# Editing a minibinder against an autotransporter β-barrel

The binder covers a stretch of β-sheet with aliphatic and aromatic side chains on its face and an open strand along its edge. This surface belongs to the target, an autotransporter outer membrane β-barrel domain-containing protein from Enterobacteriaceae.

Target sequence: APANVANLQADTLSARQDAVRLSENDKGGVWIQYFGGKQKHTTAGNASYDLDVNGVMLGGDTRFMTEDGSWLAGVEMSSAKGDMTTMQSKGDTEGYSFHAYLSRQYN

Starting binder, 87 residues: DNDILASFSLEVNLSKEKDDNGEEVVKAKVTPDEKNMDEVTEEDIEDLAKKMADAFENGGPFAAMAVMIDFMLSVIKKALEKEEEAN

Folding the sequences together gives this model.
Amino acid sequence: APANVANLQADTLSARQDAVRLSENDKGGVWIQYFGGKQKHTTAGNASYDLDVNGVMLGGDTRFMTEDGSWLAGVEMSSAKGDMTTMQSKGDTEGYSFHAYLSRQYN
Amino acid sequence: DNDILASFSLEVNLSKEKDDNGEEVVKAKVTPDEKNMDEVTEEDIEDLAKKMADAFENGGPFAAMAVMIDFMLSVIKKALEKEEEAN
């Protein structure tokens, strides 16, 4: 489902930003993250389906210091392809997600 | 443990879909995650999405990415100018 992909992307973006901000010497850079795997979903009605999601996130960010703290700015592009397999259906989509992020951190 | 006093994030989703005539069209959906900066307006975000969709149609996802990078460089420049004025 698209919501599961969005959650994976949001978690990855948050983790990247935290990693840069917690490091005193990290000034950002180009980063890439693969995500994938089979996700099995079972609803309360005993319906089930498999979601096989594979995707890549590619981003770049920079952290620059000021007298009072730092800025972290970045962009990210991601593509995911998923096959949703149920008893009777299968679908493919083609789409790209883009994220921009900017934050100001004070000492 | 650190104070974050200004933040901005934005998600743009671009996809190619077929219309009722079987022709490919580019769909854009913008999801603002959080906006705490005066330097970026909703009009700026809408303009960005339109430019990204046009670039995606003509040059694919990396062309759309280049448009977003250019936008972010402008936002960074405005933010640094505001920092200088504030002393």

The binder's first strand pairs with the target's edge, from Tyr96 to Tyr106, while its second helix lies across the sheet. All structures and binding effects here are computed, not measured. Each variant makes two edits to the parent, the best binder so far.

## 1. Leu5 to Ala, Met52 to Phe

Leu5, in the first strand, touches target Tyr106, and Met52, in the first helix, touches target Phe98. What follows from shrinking one and enlarging the other?

Binding is predicted to weaken. Both positions keep their partners, but binder Phe56 and Pro61 lose target Tyr96, suggesting that the new ring may displace its neighbours.

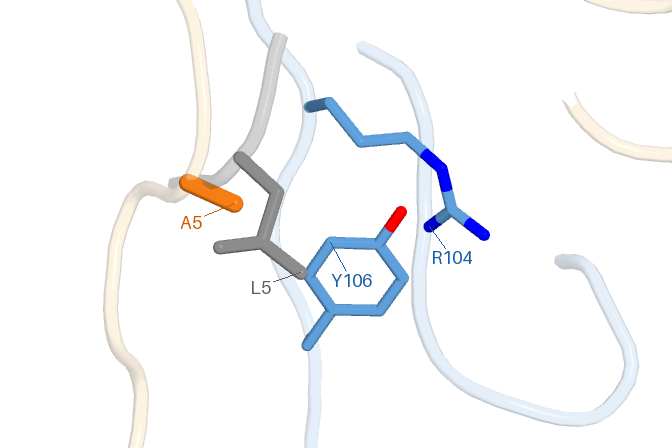
Leu5 to Ala beside target Arg104 and Tyr106, with the old side chain gray, the new one orange and target residues blue. Dashes in these pictures mark polar contacts in a single prediction; only those that persist from model to model count as bonds in the text.

## 2. Met52 to Leu, Ala64 to Met

Met52 and the second helix's Ala64 both rest against target Phe98. How do a branched leucine and a longer methionine fare there?

They are predicted to weaken binding greatly, and no reliable bound arrangement emerges. Crowding around target Phe98 is a possible cause.

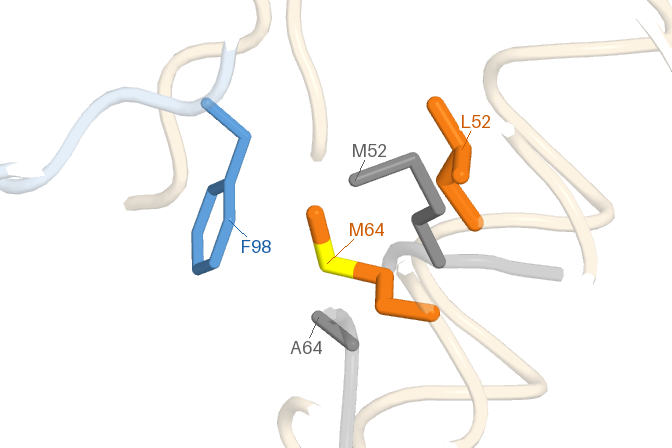
Ala64 to Met and Met52 to Leu beside target Phe98.

## 3. Asp3 to Ser, Ala79 to Val

Asp3, in the opening loop, forms a backbone hydrogen bond with target Tyr106, while Ala79, in the second helix, meets target Trp71. What do serine and valine change?

Predicted binding is about the same, so the parent stays. Ser3 only grazes target Tyr106 and Val79 retains target Trp71, suggesting that the loop's bond matters little.

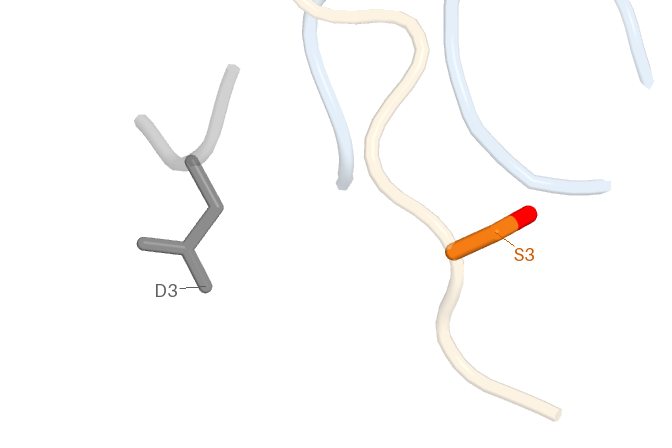
Asp3 to Ser, with the old binder overlaid on the new pose and no target residue near enough to draw.

## 4. Phe8 to Leu, Ser15 to Gly

In the first strand, Phe8 pairs with target Leu102, and Ser15 brushes target Glu94 and Gly95. Does trimming both matter?

The edits leave predicted binding essentially unchanged and are not kept. Gly15 has no lasting contact, and Leu8 preserves the pairing, presumably because it runs through the backbone.

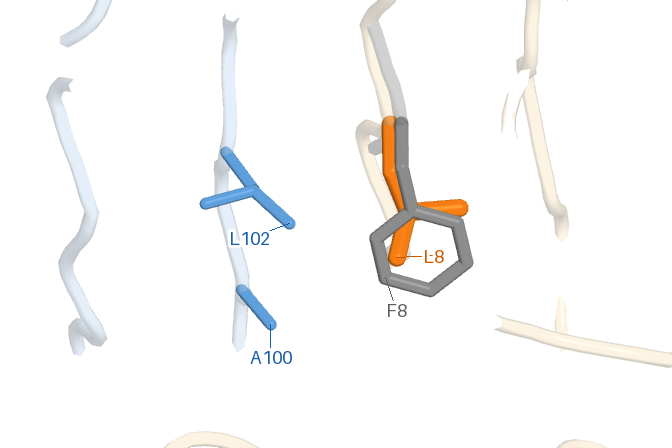
Phe8 to Leu beside target Ala100 and Leu102.

## 5. Ser9 to Tyr, Ala79 to Arg

Strand residue Ser9 skims target Ala100 and Tyr101, and Ala79 touches target Trp71. What do larger side chains bring?

No appreciable change in binding is predicted, and the parent stands. Tyr9 reaches target Leu13 and His99, while Arg79 stays against target Trp71. Added contacts evidently need not bring an advantage.

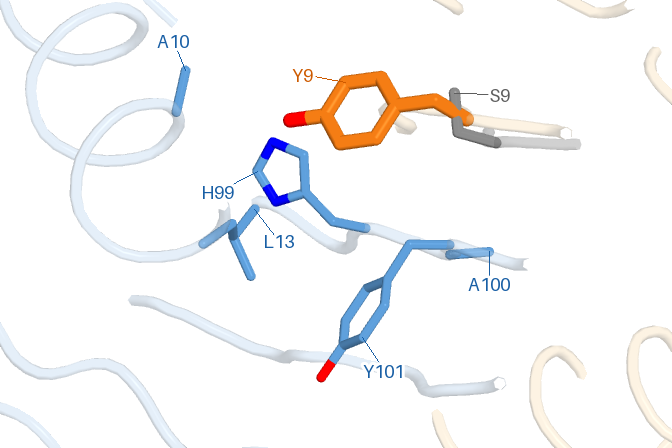
Ser9 to Tyr among target Ala10, Leu13, His99, Ala100 and Tyr101.

## 6. Phe8 to Leu, Met65 to Phe

Phe8 pairs with target Leu102, and Met65, in the second helix, covers target Val75, Glu76, Met77 and Phe98. What if the strand loses a ring and the helix gains one?

This variant is predicted to strengthen binding and becomes the parent. Both positions keep their partners, and binder Glu83 gains target Thr66. A rigid ring may fill the largely nonpolar patch better, though neither edit is tested alone.

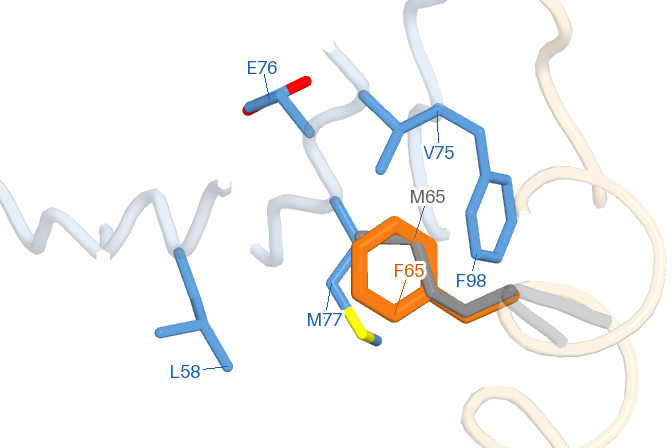
Met65 to Phe among target Leu58, Val75, Glu76, Met77 and Phe98.

## 7. Val12 to Ala, Ala64 to Arg

Strand residue Val12 bonds to the backbone of target Phe98, which Ala64 also touches. How does binding respond to alanine and arginine?

A large weakening is predicted, with no dependable placement of the binder. Arginine may force bulk and charge into a nonpolar spot, and the smaller Ala12 may leave a gap.

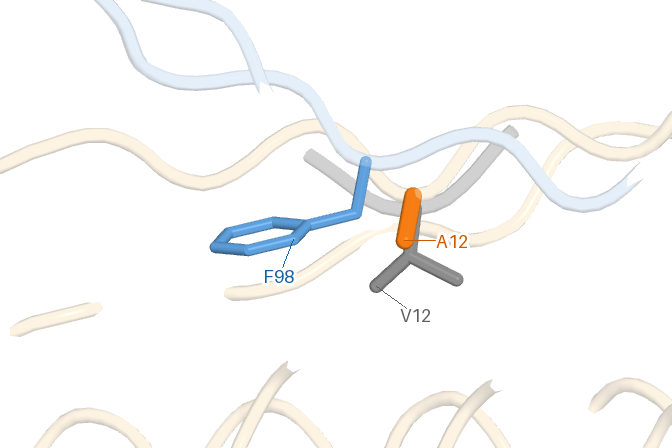
Val12 to Ala beside target Phe98.

## 8. Glu11 to Asp, Met68 to Lys

Strand residue Glu11 lies against target His99, and Met68, in the second helix, contacts target Val75, Phe98, His99 and Ala100. What do a shorter acid and a new positive charge do?

Together they are predicted to weaken binding sharply. The complex cannot be modelled with confidence, but the cost of burying lysine's charge is a plausible explanation.

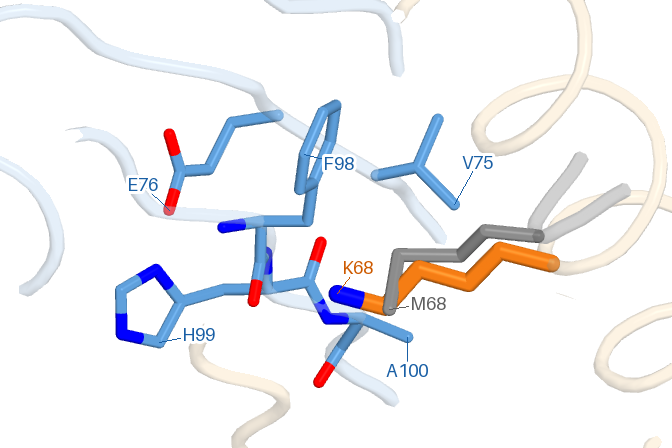
Met68 to Lys among target Val75, Glu76, Phe98, His99 and Ala100.

## 9. Asp1 to Thr, Phe65 to Leu

Terminal Asp1 hardly reaches target Tyr106 and Asn107, whereas Phe65 covers target Val75, Glu76, Met77 and Phe98. How do threonine and leucine compare?

Predicted binding holds roughly level, and the parent is retained. Thr1 makes no steady contact, and Leu65 keeps all but target Glu76, so an aromatic ring seems optional here.

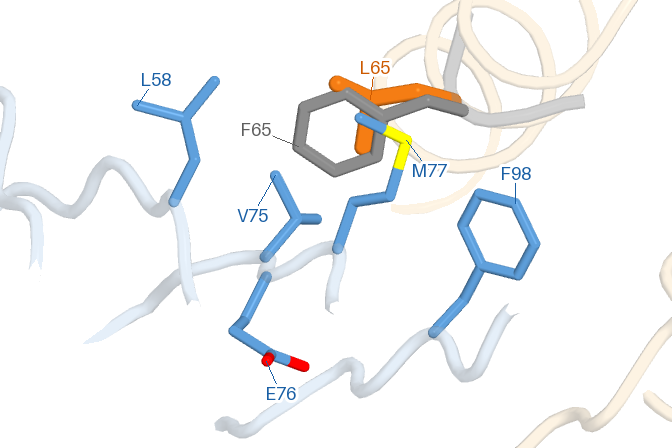
Phe65 to Leu among target Leu58, Val75, Glu76, Met77 and Phe98.

## 10. Ile4 to Val, Met68 to Leu

Loop residue Ile4 touches target Arg21, and Met68 meets target Val75, Phe98, His99 and Ala100. What comes of shorter nonpolar replacements?

The pair is predicted to strengthen binding and is carried forward. Val4 keeps target Arg21, Leu68 sits on target Val75 and Ala100, and binder Val12 now nestles against target Phe98. Binder Glu83 also gains a hydrogen bond to target Tyr106. Compact leucine may let strand and helix settle better, although either edit could be responsible.

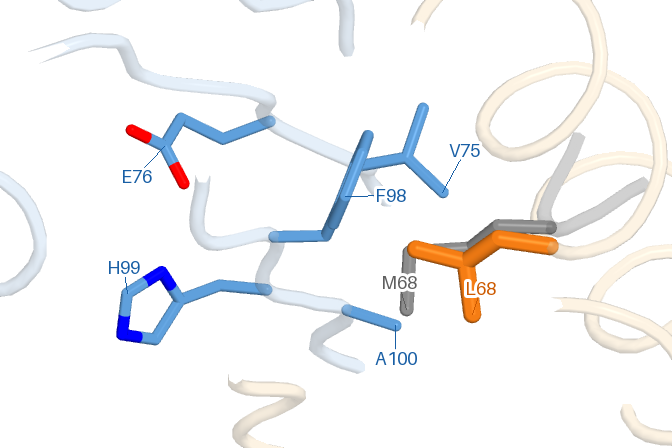
Met68 to Leu among target Val75, Glu76, Phe98, His99 and Ala100.

## 11. Phe56 to Leu, Ile69 to Leu

Phe56, in the first helix, leans on target Tyr96, and Ile69, in the second, on target Val75. What happens with leucine at both?

Weaker binding is predicted. Leu56 still meets target Tyr96, but Leu69 scarcely reaches target Val75. The loss may reflect the missing ring, the altered branching or both.

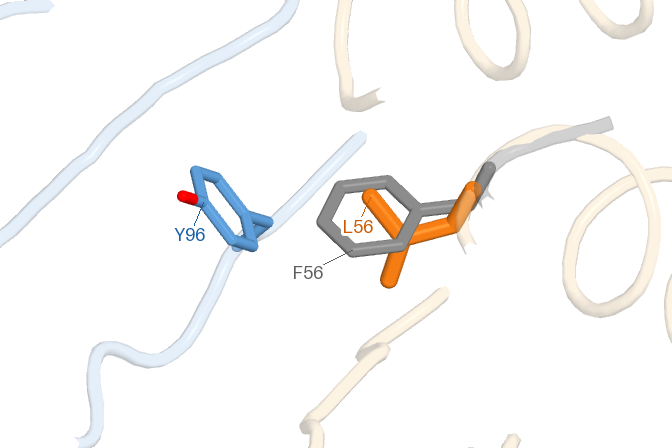
Phe56 to Leu beside target Tyr96.

## 12. Ser15 to Gln, Met72 to Leu

Ser15 has no stable target contact, while Met72, in the second helix, spans target Val75 and Ala100. How do glutamine and leucine perform?

The variant is predicted to weaken binding. Gln15 grazes target Gly95, and Leu72 contacts target Ala73, Gly74, Val75 and Leu102. Neither Leu72 nor binder Leu10 now packs against target Ala100, so methionine's flexible reach may fit better.

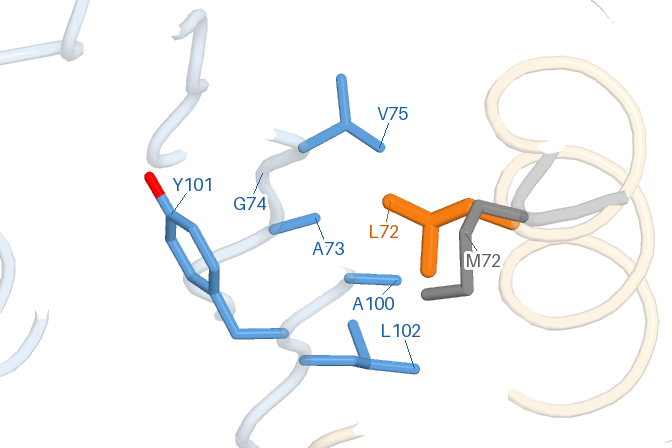
Met72 to Leu among target Ala73, Gly74, Val75, Ala100, Tyr101 and Leu102.

## 13. Glu11 to Pro, Ala64 to Met

Glu11 touches target His99, and Ala64 touches target Phe98. What is the effect of proline in the strand and methionine in the helix?

Binding is predicted to weaken severely, with no trustworthy model of the complex. Proline can distort a β-strand, and methionine may crowd the interface, as suspected in variant 2.

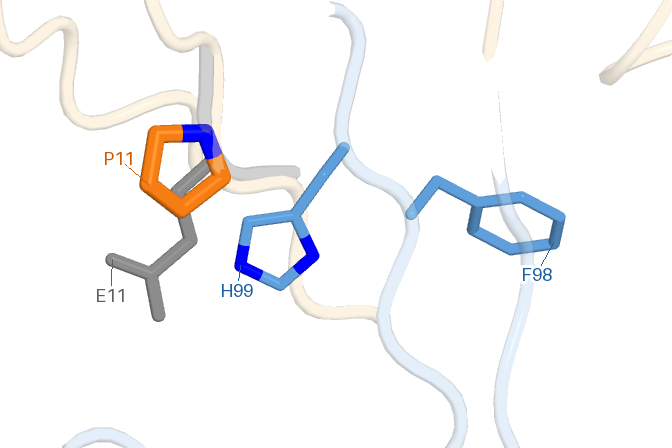
Glu11 to Pro beside target Phe98 and His99.

## 14. Glu11 to Pro, Phe65 to Met

Glu11 adjoins target His99, and Phe65 covers target Val75, Glu76, Met77 and Phe98. What if proline accompanies a return to methionine?

Much weaker binding is predicted. Both positions keep their partners, so their contacts do not explain it. Strand strain from proline may compound the partial reversal of variant 6.

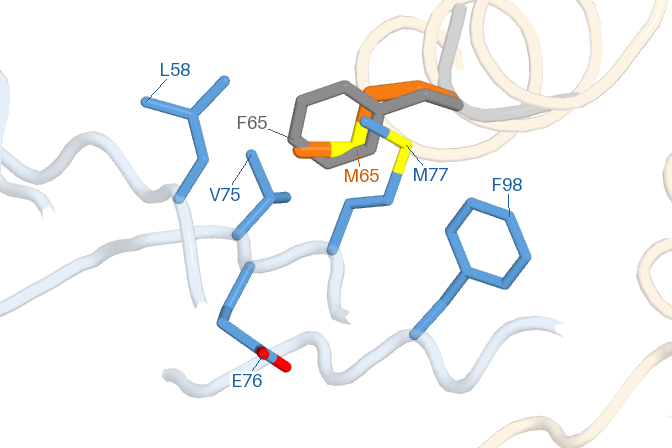
Phe65 to Met among target Leu58, Val75, Glu76, Met77 and Phe98.

## 15. Phe65 to His, Leu80 to Phe

Phe65 lies over target Val75, Glu76, Met77 and Phe98, while Leu80, late in the same helix, meets target Phe64 and Trp71. How do the new rings fare?

They are predicted to weaken binding greatly. Phe80 keeps both partners, but His65 retains only target Met77 and Phe98. Polar histidine may suit this oily patch poorly, though the bulk of Phe80 could contribute.

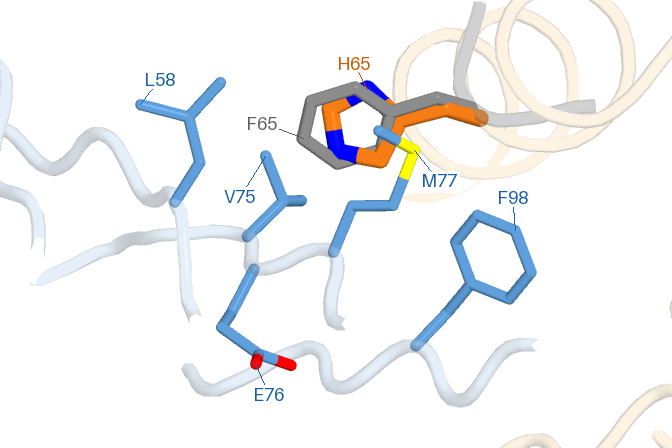
Phe65 to His among target Leu58, Val75, Glu76, Met77 and Phe98.

## 16. Phe65 to Leu, Ala79 to Pro

Phe65 occupies that same patch, and Ala79 touches target Trp71. What results from leucine and proline in this helix?

The prediction is weaker binding. Leu65 holds only target Met77 and Phe98, while Pro79 meets target Phe64 and Trp71. Since variant 9 tolerates Leu65, helix distortion by proline is plausible, although the parent has changed since then.

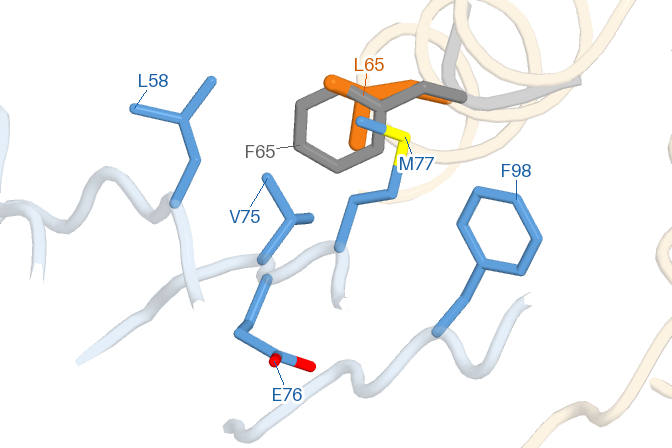
Phe65 to Leu among target Leu58, Val75, Glu76, Met77 and Phe98.

## 17. Phe56 to Met, Ala64 to Leu

Phe56 rests on target Tyr96, and Ala64 on target Phe98. What does redistributing their bulk do?

It is predicted to weaken binding sharply. Both contacts persist, but binder Pro61, Phe62 and Met72 lose target Tyr96, Met77 and Val75, respectively. Leu64 may wedge the helix out of place, consistent with every enlargement tried there, though none is tested alone.

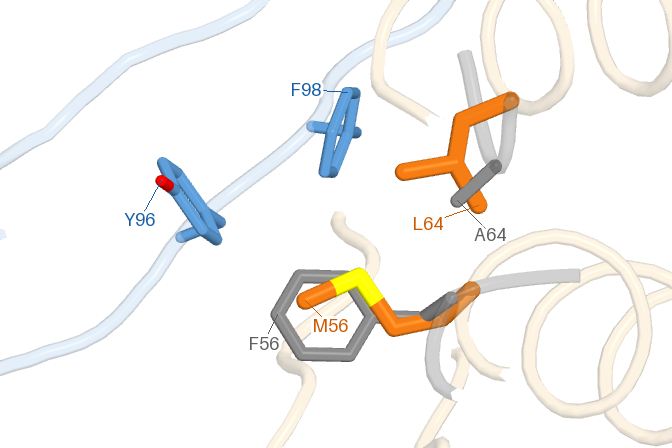
Ala64 to Leu and Phe56 to Met beside target Tyr96 and Phe98.

## What this target wants

Variant 10 is the best design overall and is predicted to bind more strongly than the start. It carries Ile4 to Val, Phe8 to Leu, Met65 to Phe and Met68 to Leu.

Final sequence: DNDVLASLSLEVNLSKEKDDNGEEVVKAKVTPDEKNMDEVTEEDIEDLAKKMADAFENGGPFAAFAVLIDFMLSVIKKALEKEEEAN

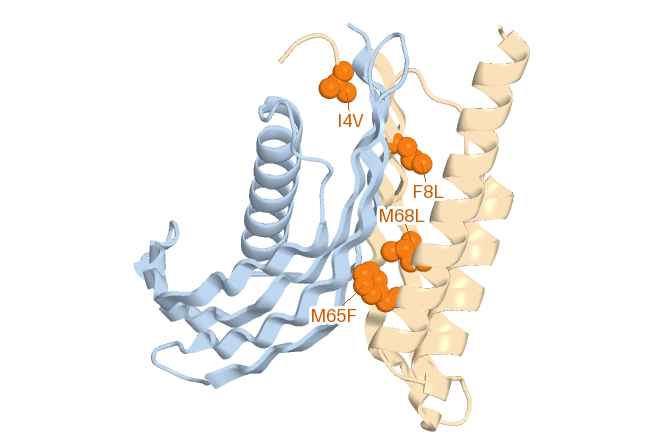
The final complex, with the target pale blue, the binder pale orange and side chains that differ from the start as orange spheres.

The predictions favor a binder strand that pairs with the target's edge through positions 5, 6, 8, 10, 12 and 14, alongside a nonpolar helix face over target Val75, Met77, Phe98 and Ala100. On that face they favor small Ala64, phenylalanine or perhaps leucine at 65, compact Leu68, β-branched Ile69 and flexible Met72. Binder Met52 and Phe56 cover target Phe98 and Tyr96, Leu80 covers target Phe64 and Trp71, and Glu83 forms a salt bridge with target Arg104.

Because the edits come in pairs, individual preferences remain inferences. The predictions argue against bulk at binder position 64, polarity or charge at 65 and 68, and proline in the pairing strand or the second helix.